# Editing a minibinder against a viral A-type inclusion protein

Our target was the viral A-type inclusion protein from Aureispira, possibly just one domain of it.

Target sequence: MKYLFLCLAFIGLLTVACEEKAAEEDKTQVEDTADFKLSSQAEDLYQIVGEKHDTAMLLMKNIEQAKSALRLKMEGLETGAEKDAILDLLMALKKADDGMMNWMREFKSTELNDEEYKAMSEQEIMAYLKKEEQKIEQVHIDMLTSIENGKKFLEK

Starting minibinder: DEELAEKLIRRLERRPGLADDAEELRRLVRRGDDDDFFEELDILQRLKQRVRDDDDDLDEEERHELKRAIRFLFRFLFRRWHEAQARRDDDDD

Modelled complex:
Amino acid sequence: MKYLFLCLAFIGLLTVACEEKAAEEDKTQVEDTADFKLSSQAEDLYQIVGEKHDTAMLLMKNIEQAKSALRLKMEGLETGAEKDAILDLLMALKKADDGMMNWMREFKSTELNDEEYKAMSEQEIMAYLKKEEQKIEQVHIDMLTSIENGKKFLEK
Amino acid sequence: DEELAEKLIRRLERRPGLADDAEELRRLVRRGDDDDFFEELDILQRLKQRVRDDDDDLDEEERHELKRAIRFLFRFLFRRWHEAQARRDDDDD
């Protein structure tokens, strides 16, 4: 709405209220004619999220290697503490693997989910991408932790 | 998504600095052998590094578009590989 934009310019004398009104105006103005481009700021954050995903993805080899080595070590073991420890490690590796797959399944990309991005304000896009950055960071940590625990067990 | 992946690989292949790795990636992806996944990842990582470091004719918008294409390919190949692993787990475990 053009009138809300003019109101924010006039409210420049009240800086705190102006910032709150500017954020509210961004939320109420949906870009229905946009060409599907993210703003420069959103694009930078989108690239950061993607880079974290790509980096964590490289750990899939380490997860698979750890699973295979632990399964081999478990062969021939009777029910007991050592077998239980291996099963716990395998469960953690599977959970980390599932976490990456679930993140990928749920993450909204500009290539496949452009209509959802078009329906969001700039503030909503930034909030979404920051939330997803934190999620993929946690997935990466879970992968590293499960791999490290598996490696420490195998080195005993 | 396979049609889009092929289109994006060919787009990467048209750029001189990326052509050899993109051609190899296309060959592996077409073969569809899930044992190739980690080699496909290595190729994608090399492509990403070249896009990041190569500043010959790439402006920032082109760089971002190529990064997005490579990222889509990471996700496509991981999803395909993960589905293949799930089928193996059902057979043996």

Every structure and every effect on binding you'll hear about was computed, and none was measured.

## Step 1: R68Y

Once R68Y was in the sequence, predicted affinity was about the same. The binder's Arg68 had formed a salt bridge with the target's Glu43 and a hydrogen bond to Thr110. Tyrosine lay against the target's Glu111 and Leu112 instead, the binder shifted, and its Lys48 lost a salt bridge to the target's Glu51. Perhaps the new packing offset the lost polar bonds. We stayed with the starting design.

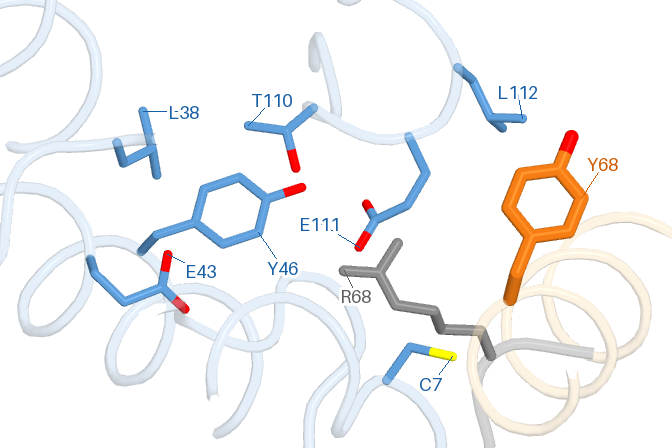
R68Y near the target's Glu43, Thr110, Glu111 and Leu112, with the old side chain gray, the new one orange and target residues blue. These views use one predicted model apiece and draw its polar contacts as dashes; the discussion ignores those that don't recur across predictions.

## Step 2: D89F

D89F rendered the modelled binder no more or less sticky, and was dropped. The binder's Asp89 had only grazed the target's Arg71, and phenylalanine found no lasting partner. A big hydrophobic ring has little to offer unless it has a surface to cover.

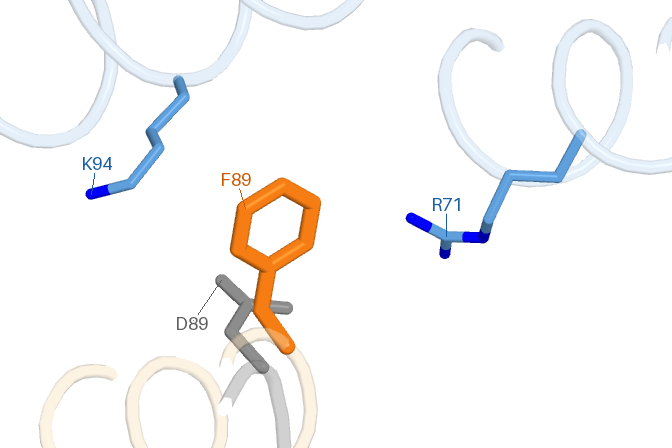
D89F with the target's Arg71 and Lys94, the old binder overlaid on the new pose.

## Step 3: K48T

Let's talk about K48T. It didn't appreciably change predicted binding, so we left it behind. The binder's Lys48 had paired with the target's Glu51 and Asp54, and the short, neutral threonine held on to neither. But the binder's Lys67 picked up a salt bridge to Glu51, which may have compensated.

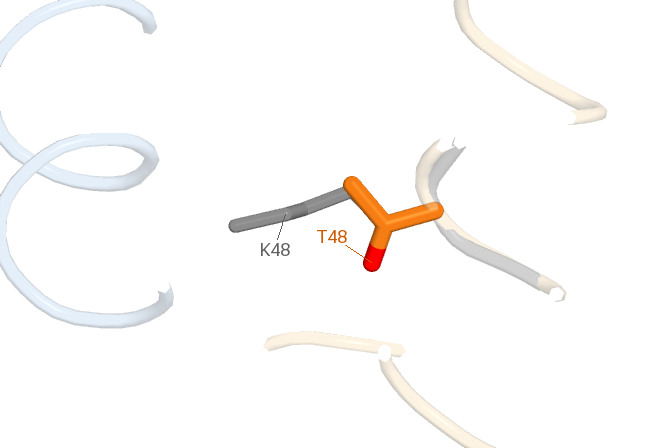
K48T, with the old binder overlaid on the new pose and no target residue near enough to draw.

## Step 4: F38N/R75L

Here's what F38N/R75L did: it lowered predicted affinity, and we discarded it. The binder's Phe38 had rested on the target's Met60 and Lys61. Its Arg75 had lain against the target's His53 and Met104, hydrogen bonding to the Met104 backbone. The edited binder couldn't be placed reliably, so we had no new contacts to read. Trading an aromatic ring for a small polar amide could have cost packing, but either edit might have been responsible.

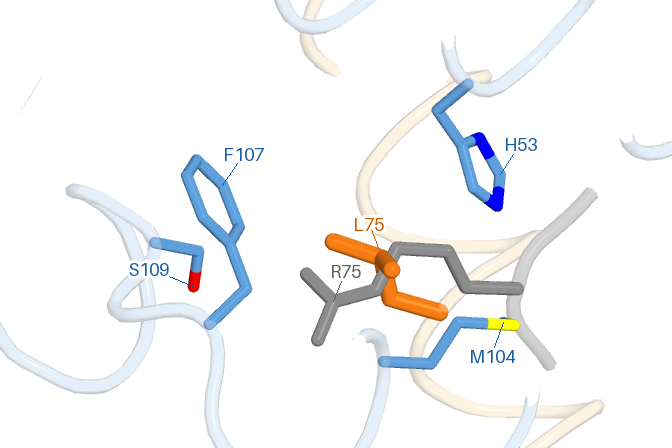
R75L near the target's His53, Met104, Phe107 and Ser109.

## Step 5: R79E/D89A

The R79E/D89A mutations left predicted affinity roughly intact, and weren't kept. Glutamate at binder position 79 leaned on the target's Met101 just as arginine had, suggesting that this contact cared little about charge. The binder's Ala89 gave up a faint touch on the target's Arg71, and its Leu41 came away from the target's Met57.

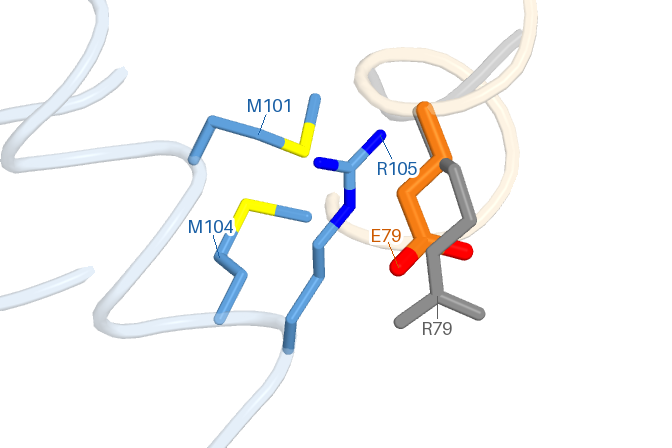
R79E beside the target's Met101, Met104 and Arg105.

## Step 6: F38Y/Q85R

After F38Y/Q85R, the binder was expected to bind as before. Its Tyr38 preserved the aromatic packing on the target's Met60 and Lys61. Where its Gln85 had just brushed the target's Glu64, arginine made salt bridges to Glu64 and Asp97. So why no gain? Possibly because that arginine also sat near the target's positively charged Lys67, while the binder's Leu41 lost touch with the target's Met57. We kept neither edit.

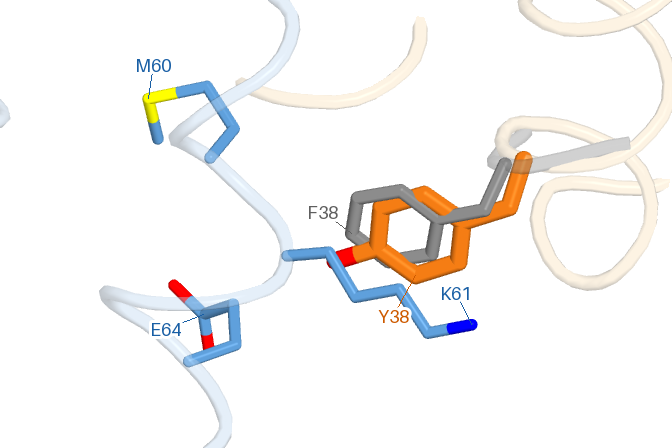
F38Y against the target's Met60, Lys61 and Glu64.

## Step 7: Q85M

With Q85M in place, computed affinity was essentially unchanged, and the starting design remained the best design so far. Methionine replaced the binder's slight contact with the target's Glu64 with nothing stable. The pose moved, and the binder's Leu41 again left the target's Met57. Neither a charged nor a greasy residue had paid off at position 85.

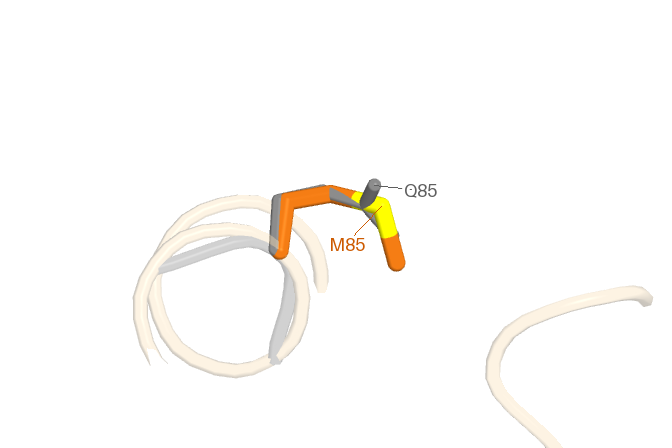
Q85M, with the old binder overlaid on the new pose and no target residue within drawing range.

## Step 8: R52H/R68H

R52H/R68H left the binder about as sticky as before in the prediction, and was set aside. The binder lost its salt bridges from Arg52 to the target's Glu51 and from Arg68 to Glu43. His52 found no replacement, but His68 packed on the target's Tyr46 and Glu111 and hydrogen bonded to Gln47 and Glu111. Meanwhile the binder's Arg75 traded its bond to the target's Met104 backbone for contact with Phe107. Gains and losses apparently balanced.

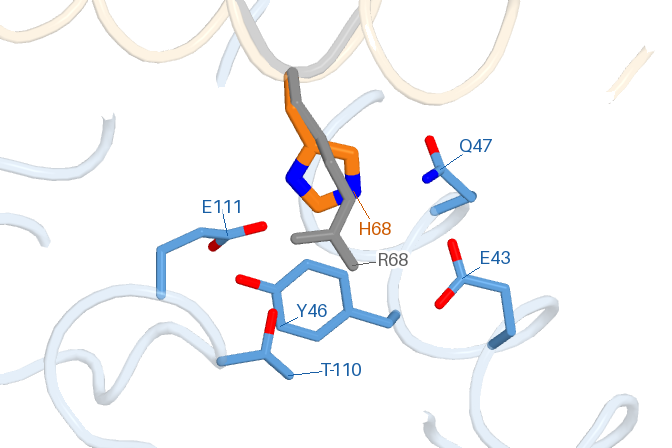
R68H among the target's Glu43, Tyr46, Gln47, Thr110 and Glu111, the old binder overlaid on the new pose.

## Step 9: R52K/H82Y

Now consider R52K/H82Y. It helped predicted binding, and this became the best design so far. The binder's His82 had hydrogen bonded to the target's Asp97 and touched Met101. Tyrosine packed on both and reached Asp98 with a hydrogen bond. That is sensible chemistry where a methionine borders acidic residues: a ring for one, a hydroxyl for the others.

The binder's Lys52 didn't sustain the old salt bridge to the target's Glu51 here, and its Arg75 lost the bond to the target's Met104 backbone. Tyrosine looked the likelier source of the gain, but it was never tested alone.

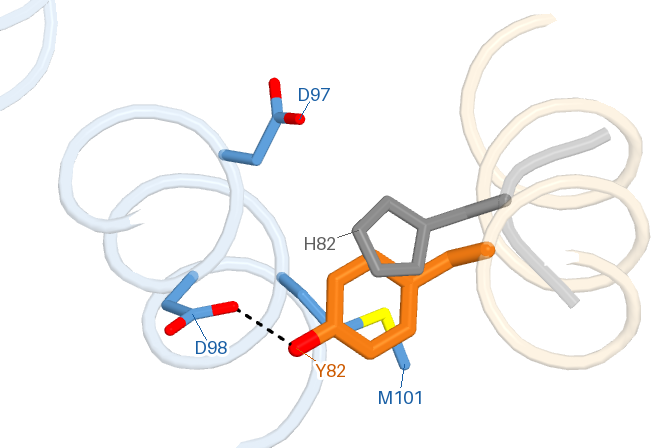
H82Y beside the target's Asp97, Asp98 and Met101.

## Step 10: Q45D/H64N

What did Q45D/H64N do? It raised predicted affinity, and we carried both edits forward. The binder's Asp45 touched the target's Leu58, as glutamine had. Its His64 had by now only skimmed the target's Glu43 and Gln47, whereas asparagine hydrogen bonded to Glu43 and settled against Gln47. A compact amide may have fitted this polar patch better, though we couldn't divide the credit between the edits.

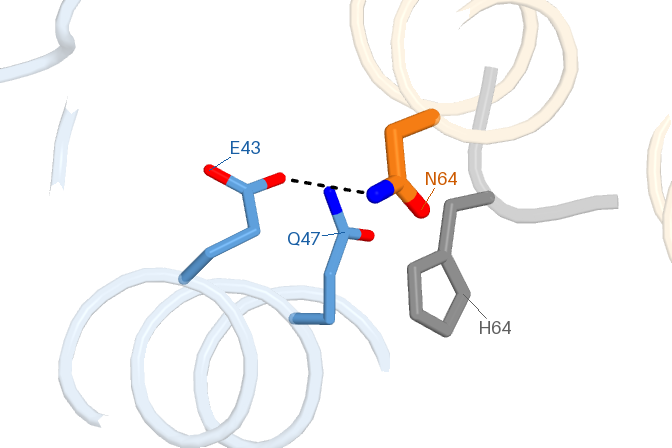
H64N next to the target's Glu43 and Gln47.

## Step 11: R79F/W81I

The R79F/W81I mutations severely compromised predicted affinity, and were rejected. The binder's Phe79 actually extended its contact from the target's Met101 to Met104 and Arg105. But its Trp81 had covered the target's Met60 and Glu64, and the smaller isoleucine held neither. The pose shifted, pulling the binder's Phe78 off the target's Met100 and breaking the bond from the binder's Tyr82 to the target's Asp98. Losing the broad tryptophan ring was a plausible cause, although the new phenylalanine might also have displaced the helix.

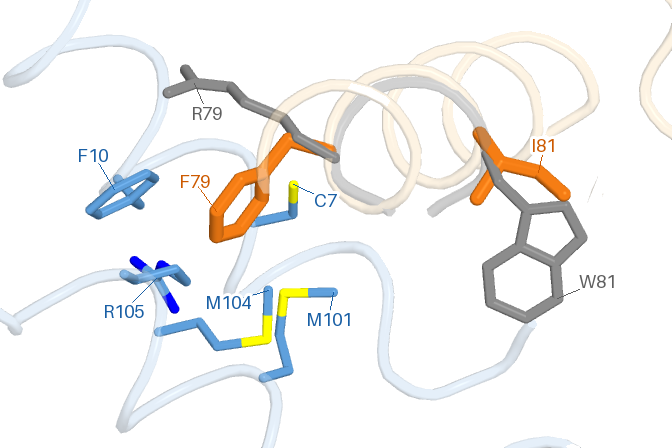
R79F/W81I with the target's Met101, Met104, Arg105, Cys7 and Phe10, the old binder overlaid on the new pose.

## Step 12: R71F

After R71F, the binder was predicted to bind far more tightly, giving us a new best design so far. The binder's Arg71 had looked well occupied, with hydrogen bonds to the target's Gln47 and Gly50 backbone and a salt bridge to Asp54. Phenylalanine gave those up and nestled among the target's Tyr46, Gly50, His53, Trp103 and Phe107.

Think about that surface. Glycine has no side chain, so it leaves room, and the other residues supply aromatic walls. Burying a nonpolar ring there was probably worth more than polar bonds that must compete with water. Nearby, the binder's Asn64 and Lys67 gained contacts with the target's Gln47, and its Arg75 formed a salt bridge to the target's Glu111, while its Arg68 stopped packing there.

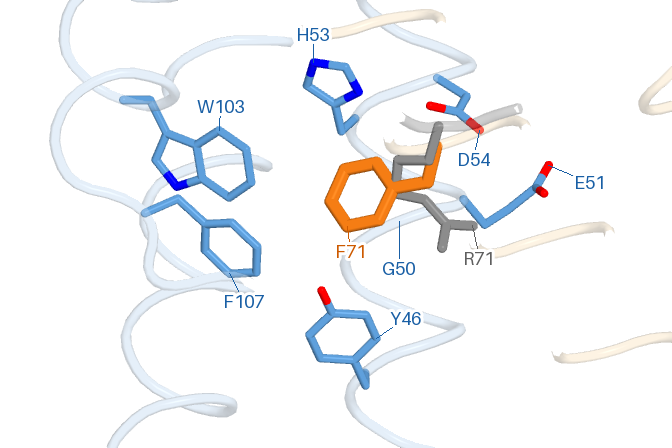
R71F among the target's Tyr46, Gly50, His53, Asp54, Trp103 and Phe107.

## Step 13: L41Q

Once L41Q was added, modelled affinity stayed about level, so we retained leucine. The binder's Leu41 had packed on the target's Met57, and glutamine hydrogen bonded to that residue's backbone instead. The binder's Asp42 also gained a salt bridge to the target's Lys61. This spot seemed to accept either kind of chemistry.

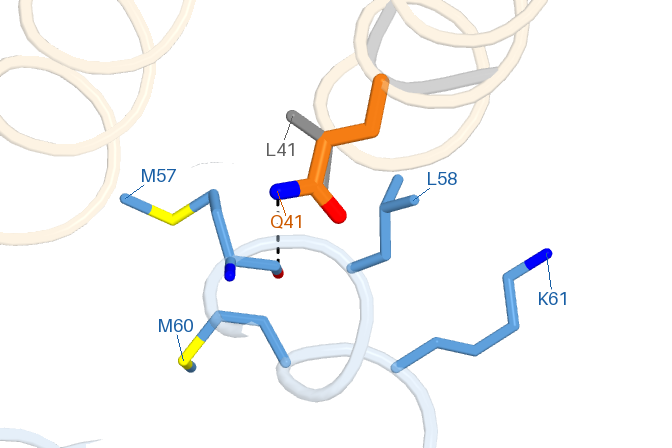
L41Q near the target's Met57, Leu58, Met60 and Lys61, the old binder overlaid on the new pose.

## Step 14: D54I/R75M

D54I/R75M made the binder neither more nor less sticky in the model, and wasn't adopted. Binder position 54, in a loop, had no stable target contact before or after. The binder's Met75 kept arginine's packing on the target's His53 and Met104 and added Phe107. The target's Glu111 lost its salt bridges to binder positions 68 and 75, but gained contact with the binder's Phe72.

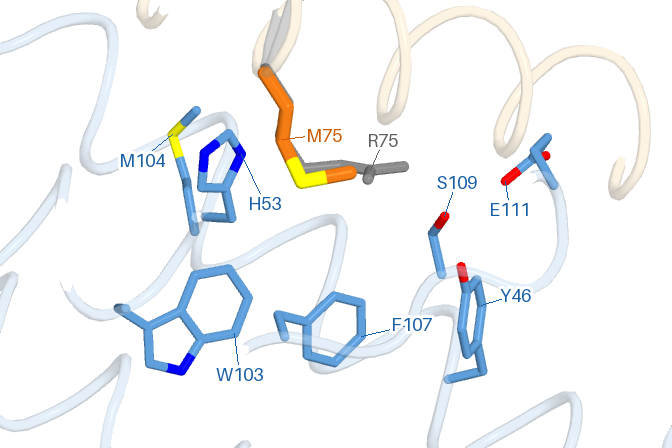
R75M, from D54I/R75M, near the target's His53, Met104, Phe107 and Glu111.

## Step 15: R79A

Let's turn to R79A. It made no real difference to predicted binding, and arginine stayed. Even alanine at this binder position touched the target's Met101, so the contact probably needed only the base of the side chain. That made the loss of Arg79 itself an unlikely explanation for step 11.

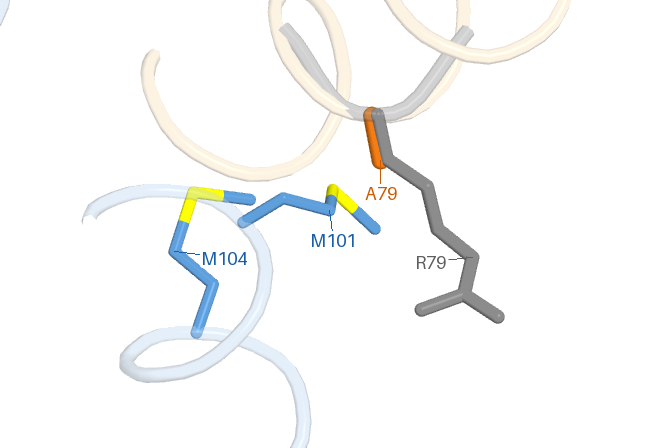
R79A beside the target's Met101 and Met104.

## Step 16: R75M

Here's what R75M did alone: it kept predicted affinity about the same, and we didn't take it forward. The binder's Met75 still packed on the target's His53 and Met104. Again the salt bridges to the target's Glu111 disappeared and the binder's Phe72 made contact there. A long side chain seemed sufficient at position 75, with or without charge.

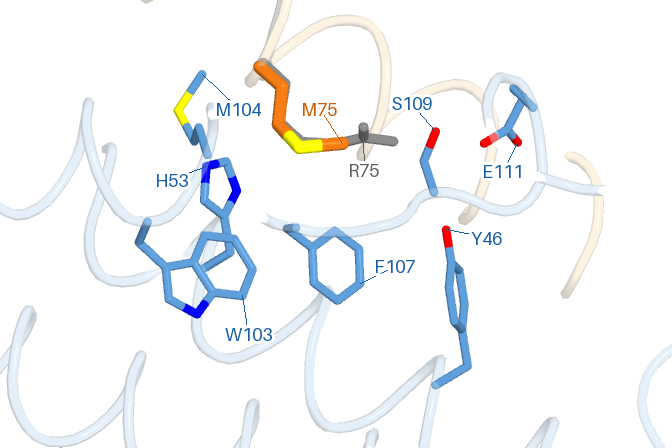
R75M on its own, near the target's His53, Met104, Phe107 and Glu111.

## What this target wants from a binder

The best design overall came from step 12. It carried Q45D/R52K/H64N/R71F/H82Y and was predicted to bind far better than the start, with a confidently modelled interface.

Final sequence: DEELAEKLIRRLERRPGLADDAEELRRLVRRGDDDDFFEELDILDRLKQRVKDDDDDLDEEERNELKRAIFFLFRFLFRRWYEAQARRDDDDD

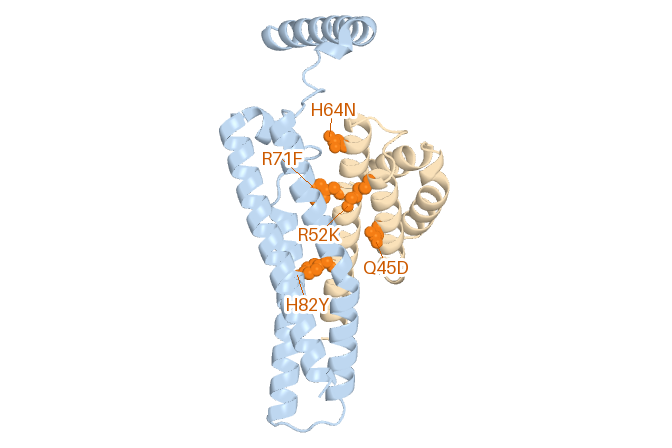
The final complex, with the target pale blue, the binder pale orange and the changed side chains as orange spheres.

Above all, the predictions favored well-placed aromatic rings. The clearest case was phenylalanine at binder position 71, in the hollow over the target's Gly50. The binder's Phe74 and Phe78, never edited, covered a neighboring methionine-rich surface, with Phe78 touching the target's Met57, Met60, Met100, Met101 and Met104. The results also supported keeping an aromatic at binder position 38 and tryptophan at 81, both against the target's Met60, though that evidence came from paired edits.

At the polar edges, the favored designs had the binder's Tyr82 by the target's Asp97 and Asp98, and its Asn64 by the target's Glu43 and Gln47. Binder position 75 accepted a long arginine or methionine, while 41, 48, 52, 68 and 79 tolerated substitutions.

What should you avoid? The predictions argued against stripping away the aromatic contacts, and gave no reward for hydrophobic residues at binder positions 54, 85 or 89, where they found no partner. And don't judge a design by its salt bridges: several proved dispensable, and the largest predicted gain came from replacing one with a buried ring.